Interviewer: The target is a bacterial molybdopterin cofactor biosynthesis MoaD-related C-terminal domain-containing protein: MKRLELRNVPAKLIRGYLVSEFGGGEQPDGSVEGEGWVVRFEDGEPVRFGPHTVVPVLFVEIEGSEAGRATAFVIRRSLRGGG

The starting nanobody is: QVQLQESGGGLVAAGGSLRLSCAASGNISSIDRLGWYRQAPGKERELVASIIIGDITIYADSVKGRFTISRDNAKNTVYLAMASLKPEDTAVYYCAADNMDSGTFNIYGAGSYAYWGQGTQVTVSS

In silico complex, binder last:
Amino acid sequence: MKRLELRNVPAKLIRGYLVSEFGGGEQPDGSVEGEGWVVRFEDGEPVRFGPHTVVPVLFVEIEGSEAGRATAFVIRRSLRGGG
Amino acid sequence: QVQLQESGGGLVAAGGSLRLSCAASGNISSIDRLGWYRQAPGKERELVASIIIGDITIYADSVKGRFTISRDNAKNTVYLAMASLKPEDTAVYYCAADNMDSGTFNIYGAGSYAYWGQGTQVTVSS
């Protein structure tokens, strides 16, 4: 299992990419499943940069025989997407 | 488990080129991130370049366009090709490796790398 910490990236955005571009199907619990992989999302404690700046944190857990390929996809989209 | 050995450092004139090598041994099948860090005297260790899960590359802004990270899976070796070297690139260069299965991976921050090499000195003369 791979576990990523992403900042300033909403789960809905990553979920959308997995469904539209990586062959994923969204599940009732908000996870996305594809051939040989499952991606799950967890909101983390926001990071504070002073009294007025708070950055959301998203944990992304990736499992399966194809977890490496799915992890690479999520990383690439998060780097370009920025959120 | 994983041991890292850097080579290829040395003295080079400004504008010159060097290629650093990092040979990995041990059980490397679980390694998800390999990278090069550097530390100049009186400064903190900083990222130079990393290669993450397959072929995703990340570079420090100060080296973009001049440095290239690559890997040769058949040789279990990671390279840092350095061109257009500047005196500011003078530092000890370290190879590092990490495994995302044992913890949370932060793709933007300096996480704790599990394995480090001993370092190789690069000195760029003006």

All structures and outcomes here are computational predictions, not measurements.

Numbering each chain sequentially, what does D101E in the binder's CDR3 do?

Designer: It is predicted to be tolerated, with no real gain. Glutamate keeps the negative charge and adds a little reach, but neither design settles into a reliable position on the target. The starting design remains the incumbent.

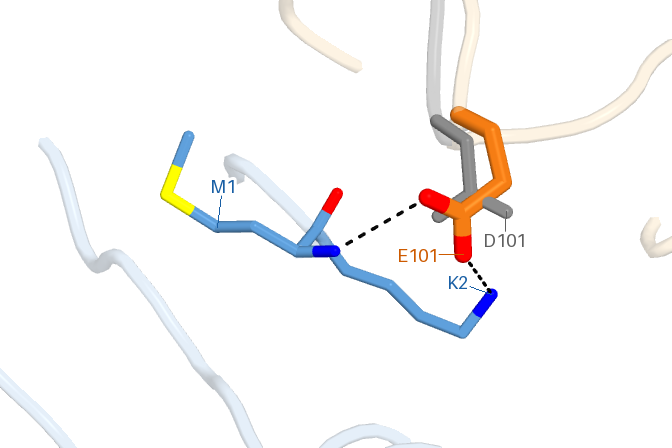
D101E near target M1 and K2, with the old side chain gray, the new one orange and target residues blue. In every panel, a dashed line is a polar contact in that particular model; the text counts only contacts that most of the models share.

Interviewer: What about Y108W, also in CDR3?

Designer: This mutant scores about level with the incumbent. The larger ring rests against target L79, a plausible hydrophobic partner, but that brings no clear advantage, and the substitution is not kept.

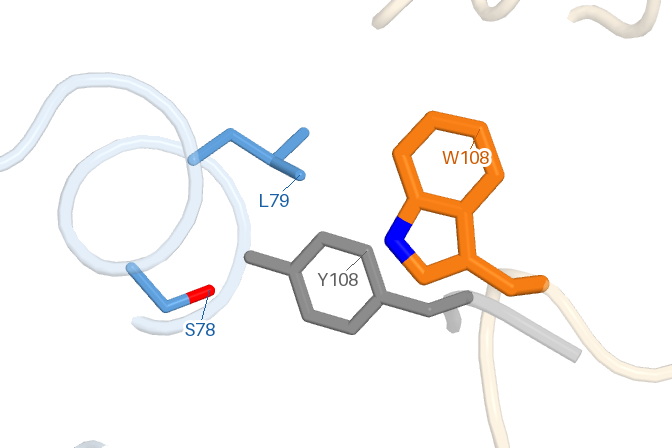
Y108W with target S78 and L79.

Interviewer: And both substitutions together with I31F in CDR1?

Designer: That mutant is predicted to bind better and becomes the incumbent. The binder now has a discernible placement, yet F31 and W108 make no consistent contact, and E101 only grazes target M1. Those contacts don't explain the gain, and with I31F untested alone, I can't separate its effect from that of the combination.

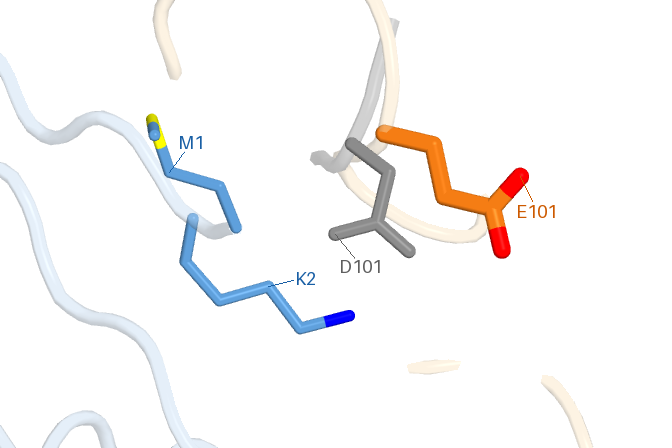
D101E, from the triple mutant, with target M1 and K2.

Interviewer: How do I56L and I58H in CDR2 fare with N106P in CDR3?

Designer: They are predicted to be very damaging. In the incumbent, I56 lies against I75 and R76 on the target's helix, I58 brushes target L79, and N106 hydrogen-bonds to target E5. The mutant has no dependable placement. Proline cannot donate that hydrogen bond and constrains the loop, but either CDR2 substitution could also be responsible.

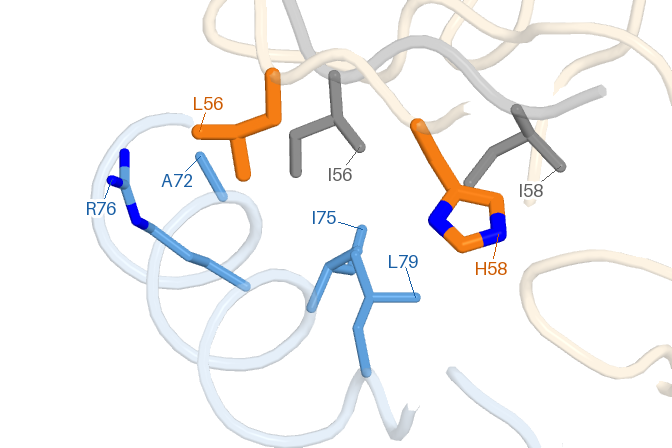
I56L and I58H with target A72, I75, R76 and L79.

Interviewer: What happens with F105H in CDR3?

Designer: It scores above the incumbent and takes its place. Histidine keeps the backbone hydrogen bonds to R3 and E5 on the target's strand, while giving up phenylalanine's packing against target L4 and I75.

The surroundings shift too. Binder I58 and W108 now nestle against target L79, and N106 leans on E5 instead of hydrogen-bonding to it, while I52 leaves target I75 and I53 leaves T71. Perhaps the smaller, more polar ring lets the binder sit more favorably overall.

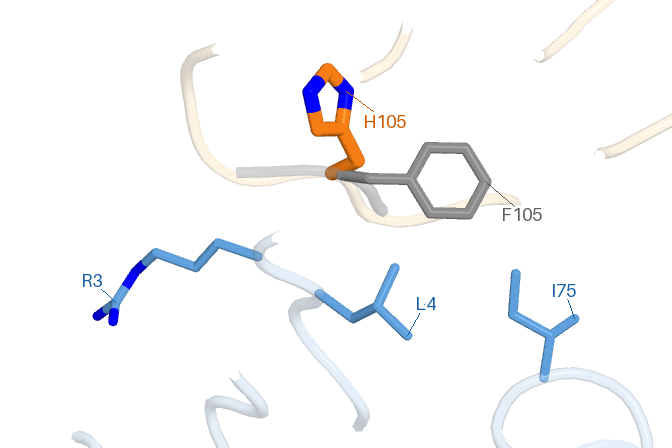
F105H with target R3, L4 and I75.

Interviewer: Staying in CDR3, what about M100F?

Designer: The mutant is predicted to bind much worse. Methionine rests on target K2, whereas phenylalanine also reaches L4, T71 and I75 and gains a backbone hydrogen bond with R3. The added contacts don't account for the loss. A rigid ring between strand and helix may fit less comfortably than a flexible chain. M100 stays.

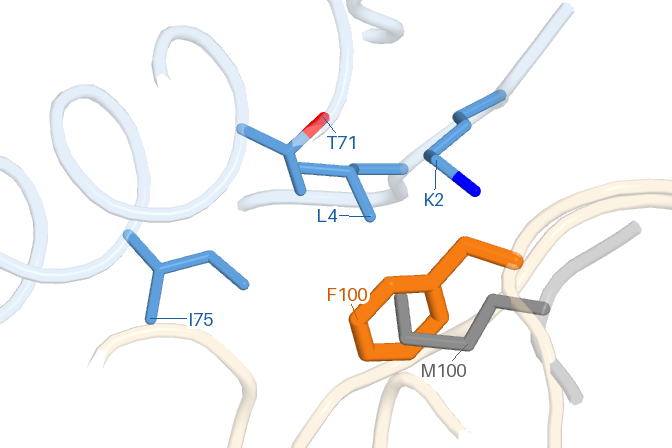
M100F with target K2, L4, T71 and I75.

Interviewer: What if W108Y restores the original tyrosine?

Designer: That scores far below the incumbent. Tryptophan sits against target L79, which tyrosine only skims. Exchanging these residues made little difference in the starting design, so the broader ring seems to pay off once the rest of the binder is positioned to use it.

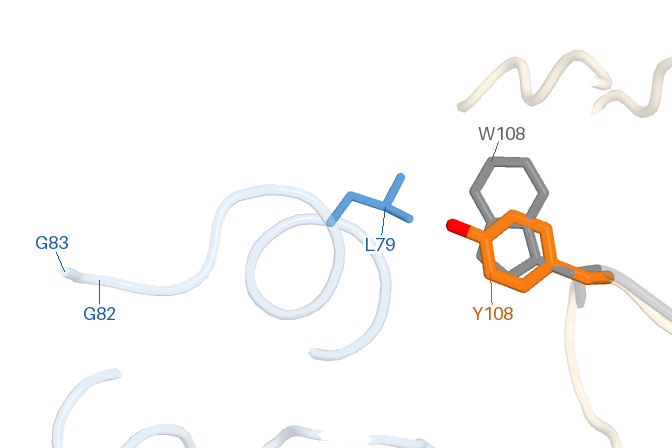
W108Y with target L79, G82 and G83.

Interviewer: How about D32R in CDR1, I58W in CDR2 and H105N in CDR3?

Designer: Together they are predicted to be severely damaging. The incumbent has a salt bridge from D32 to target K2, I58 against L79, and H105 paired with the strand backbone. The mutant loses any clear placement. Putting arginine opposite a lysine suggests repulsion, although the added bulk at 58 or the change at 105 may also matter.

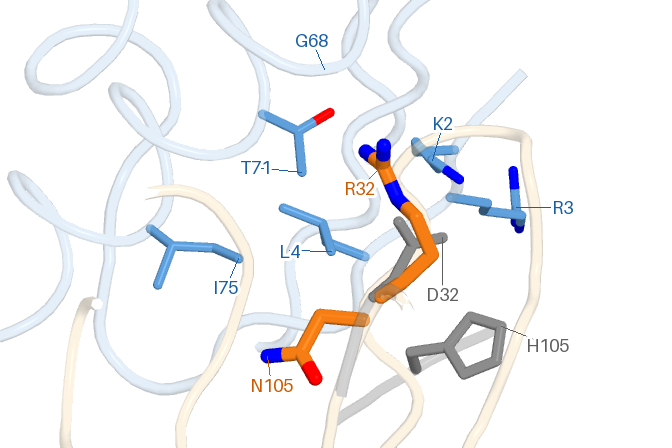
H105N and D32R laid onto the earlier design's pose, with target K2, R3, L4, G68, T71 and I75.

Interviewer: And Y59W in the binder's CDR2?

Designer: It is predicted to be tolerated, without improving on the incumbent. Tyrosine has no persistent partner, while tryptophan reaches G83 at the target's C-terminus. A terminal glycine offers little surface and is probably mobile, which may be why the contact adds so little. The tyrosine stays.

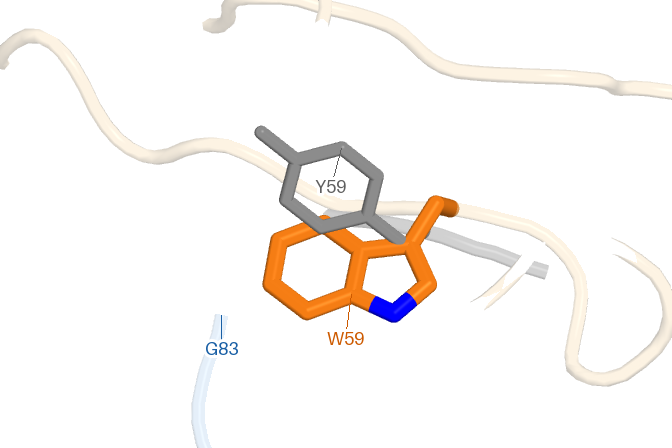
Y59W with target G83.

Interviewer: What does W108H do?

Designer: Predicted binding is far worse. Like tyrosine, histidine makes only glancing contact with target L79, where tryptophan packs. Both results suggest that an aromatic ring alone is not enough in this setting, and that tryptophan's broad hydrophobic face matters.

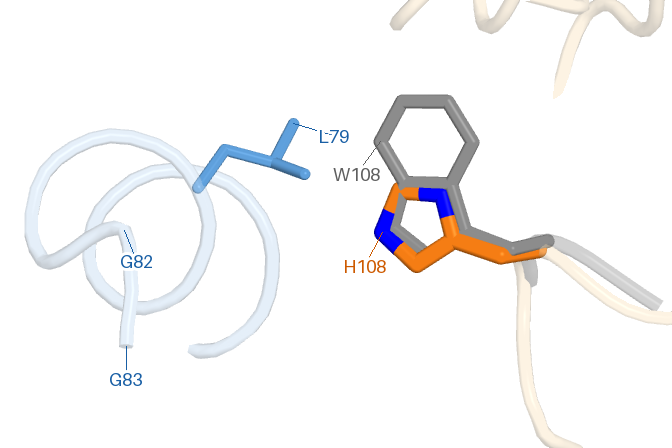
W108H with target L79, G82 and G83.

Interviewer: What about S112N, further along CDR3?

Designer: This substitution is predicted to be advantageous, and the mutant becomes the incumbent. Neither serine nor asparagine stays in contact with the target, though binder I53 regains its packing against target T71. An indirect effect on loop shape is possible, but the contacts don't establish the cause.

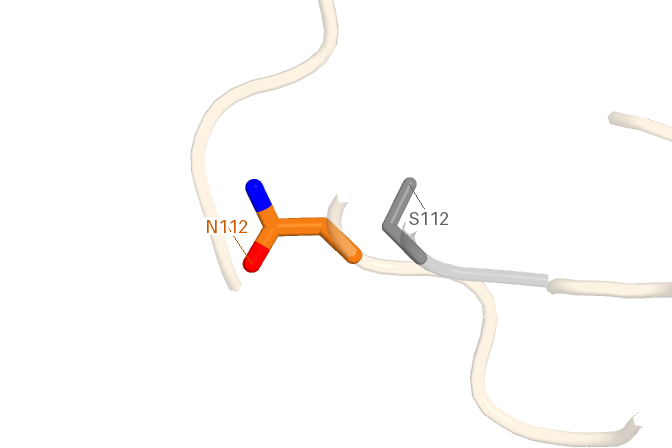
S112N, with no target residue close enough to be drawn.

Interviewer: With N112 in place, how does M100F fare?

Designer: Again it scores far below the incumbent. Phenylalanine extends methionine's contact with target K2 to L4, T71 and I75, with the backbone bond to R3, and binder I107 now also meets target L79. The same loss in both backgrounds suggests a poor fit for this ring, however much it touches.

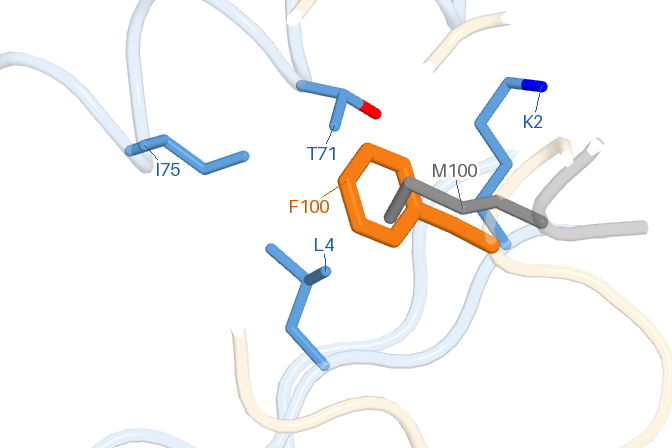
M100F in the N112 background, with target K2, L4, T71 and I75.

Interviewer: What comes of G103P, H105N and I107F, all in CDR3?

Designer: This mutant is predicted to bind far worse. In the incumbent, G103 grazes target R3, H105 bonds to the backbone of R3 and E5, and I107 lies against I75. Afterwards no convincing arrangement remains. Proline could bend the approach to the strand, or phenylalanine could crowd the helix. H105N has now appeared in two unfavorable combinations, but never alone.

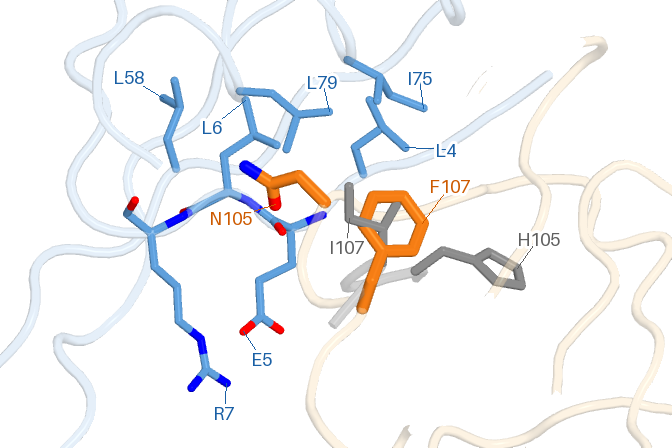
H105N and I107F laid onto the earlier design's pose, with target L4, E5, L6, R7, L58, I75 and L79.

Interviewer: And G54W and I56W in CDR2, with N99D in CDR3?

Designer: The combination scores well below the incumbent, a large loss. G54 had a backbone hydrogen bond to target R76, I56 fitted against A72, I75 and R76, and N99 had a backbone hydrogen bond to K2. The mutant's position is now uncertain. Two tryptophans may be too bulky so close to the helix, though I can't rule out the aspartate.

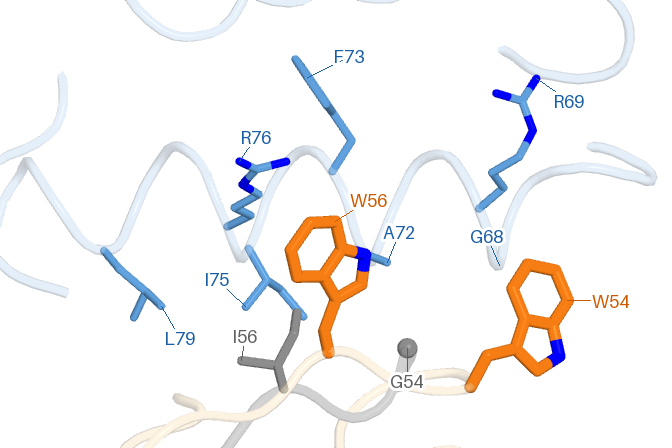
I56W and G54W with target G68, R69, A72, F73, I75, R76 and L79.

Interviewer: What about D55N in CDR2, with T104I and H105L in CDR3?

Designer: A heavily damaging set, according to the prediction. D55 only brushes target R76, but T104 hydrogen-bonds to R3 and packs against R3, E5 and F59, next to the backbone pairing of H105. The mutant finds no reliable fit. Isoleucine lacks threonine's hydroxyl, leucine removes the polar ring, and asparagine removes a charge near arginine, so any of them could contribute.

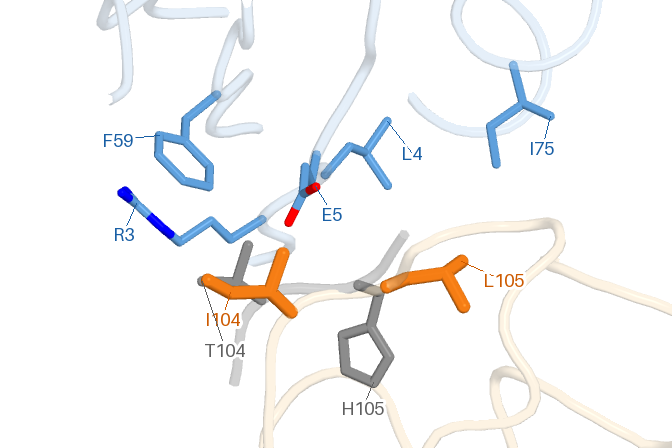
T104I and H105L with target R3, L4, E5, F59 and I75.

Interviewer: How does D32L do by itself?

Designer: It is predicted to bind much worse. Leucine cannot form aspartate's salt bridge with target K2, and the binder no longer has a well-defined placement. Since this is a lone substitution, it points to the importance of D32, probably through that charge pairing, and it fits the earlier result with arginine.

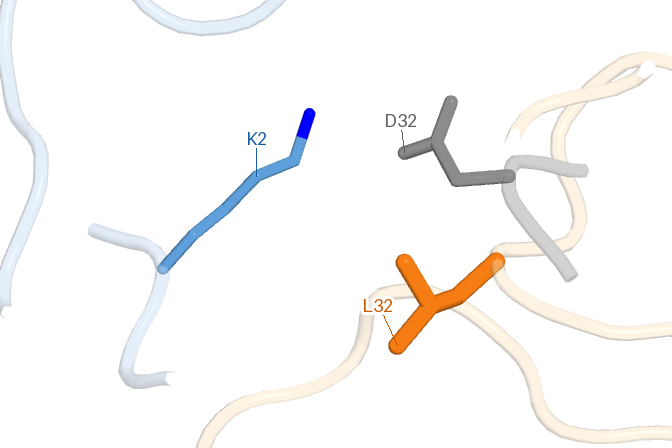
D32L with target K2.

Interviewer: And I56G in CDR2, with N99A and N106P in CDR3?

Designer: That mutant scores far below the incumbent. Beforehand, I56 covers target A72, I75 and R76, N99 makes its backbone bond to K2, and N106 rests on E5. Afterwards the model cannot place the binder with confidence. Glycine removes a hydrophobic side chain and proline may distort the loop beside the paired strand, but the three effects can't be separated.

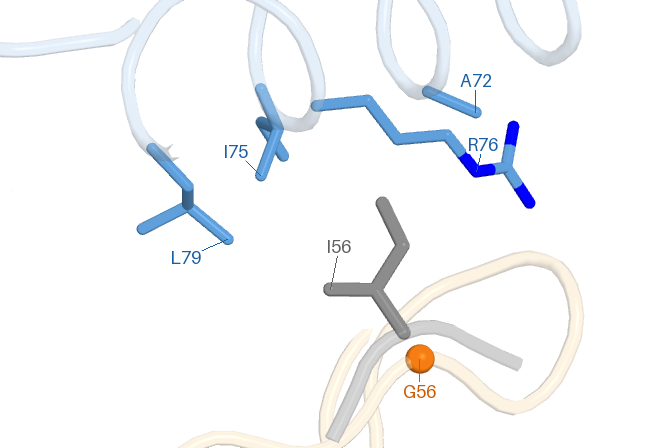
I56G laid onto the earlier design's pose, with target A72, I75, R76 and L79.

Interviewer: Which design comes out best overall?

Designer: The one carrying I31F, D101E, F105H, Y108W and S112N. It is predicted to bind far better than the start, with a confidently modelled interface.

Its sequence is: QVQLQESGGGLVAAGGSLRLSCAASGNISSFDRLGWYRQAPGKERELVASIIIGDITIYADSVKGRFTISRDNAKNTVYLAMASLKPEDTAVYYCAADNMESGTHNIWGAGNYAYWGQGTQVTVSS

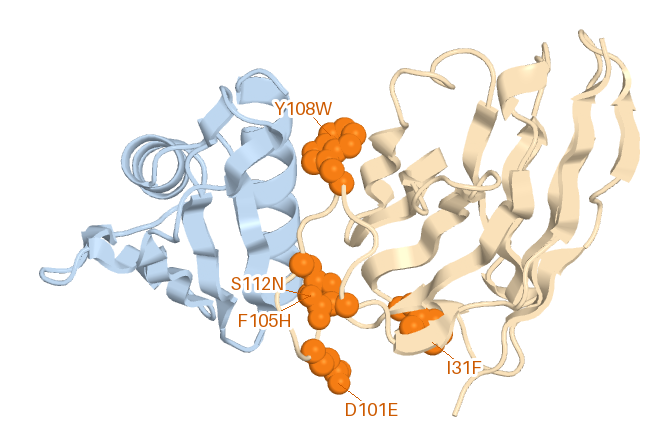
The final complex, with the target pale blue, the binder pale orange and side chains that differ from the start as orange spheres.

Interviewer: So what does this target want from a binder?

Designer: The predictions favor a binder that grips the N-terminal strand and the neighboring helix together. At the strand, they favor acidic D32 opposite target K2, supported by the N99 backbone and flexible M100. Small, polar T104 engages target R3, E5 and F59, and N106 rests on E5. Position 105 pairs with the backbone of R3 and E5, with histidine preferred to phenylalanine.

At the helix, the favored side chains are mostly hydrophobic: I53 against target G68, T71 and A72, I56 against A72, I75 and R76, I107 against I75, and a broad tryptophan at 108 against L79. G54 adds a backbone hydrogen bond to R76. Asparagine is favored at 112 despite having no direct partner.

The clearest things to avoid are removing the acid at 32, putting phenylalanine at 100, and shrinking W108 to tyrosine or histidine. Prolines in CDR3 and tryptophans at 54, 56 or 58 also look risky, though that evidence comes only from combinations. Extra contact is not enough in itself, as both F100 and W59 touch more of the target without improving predicted binding.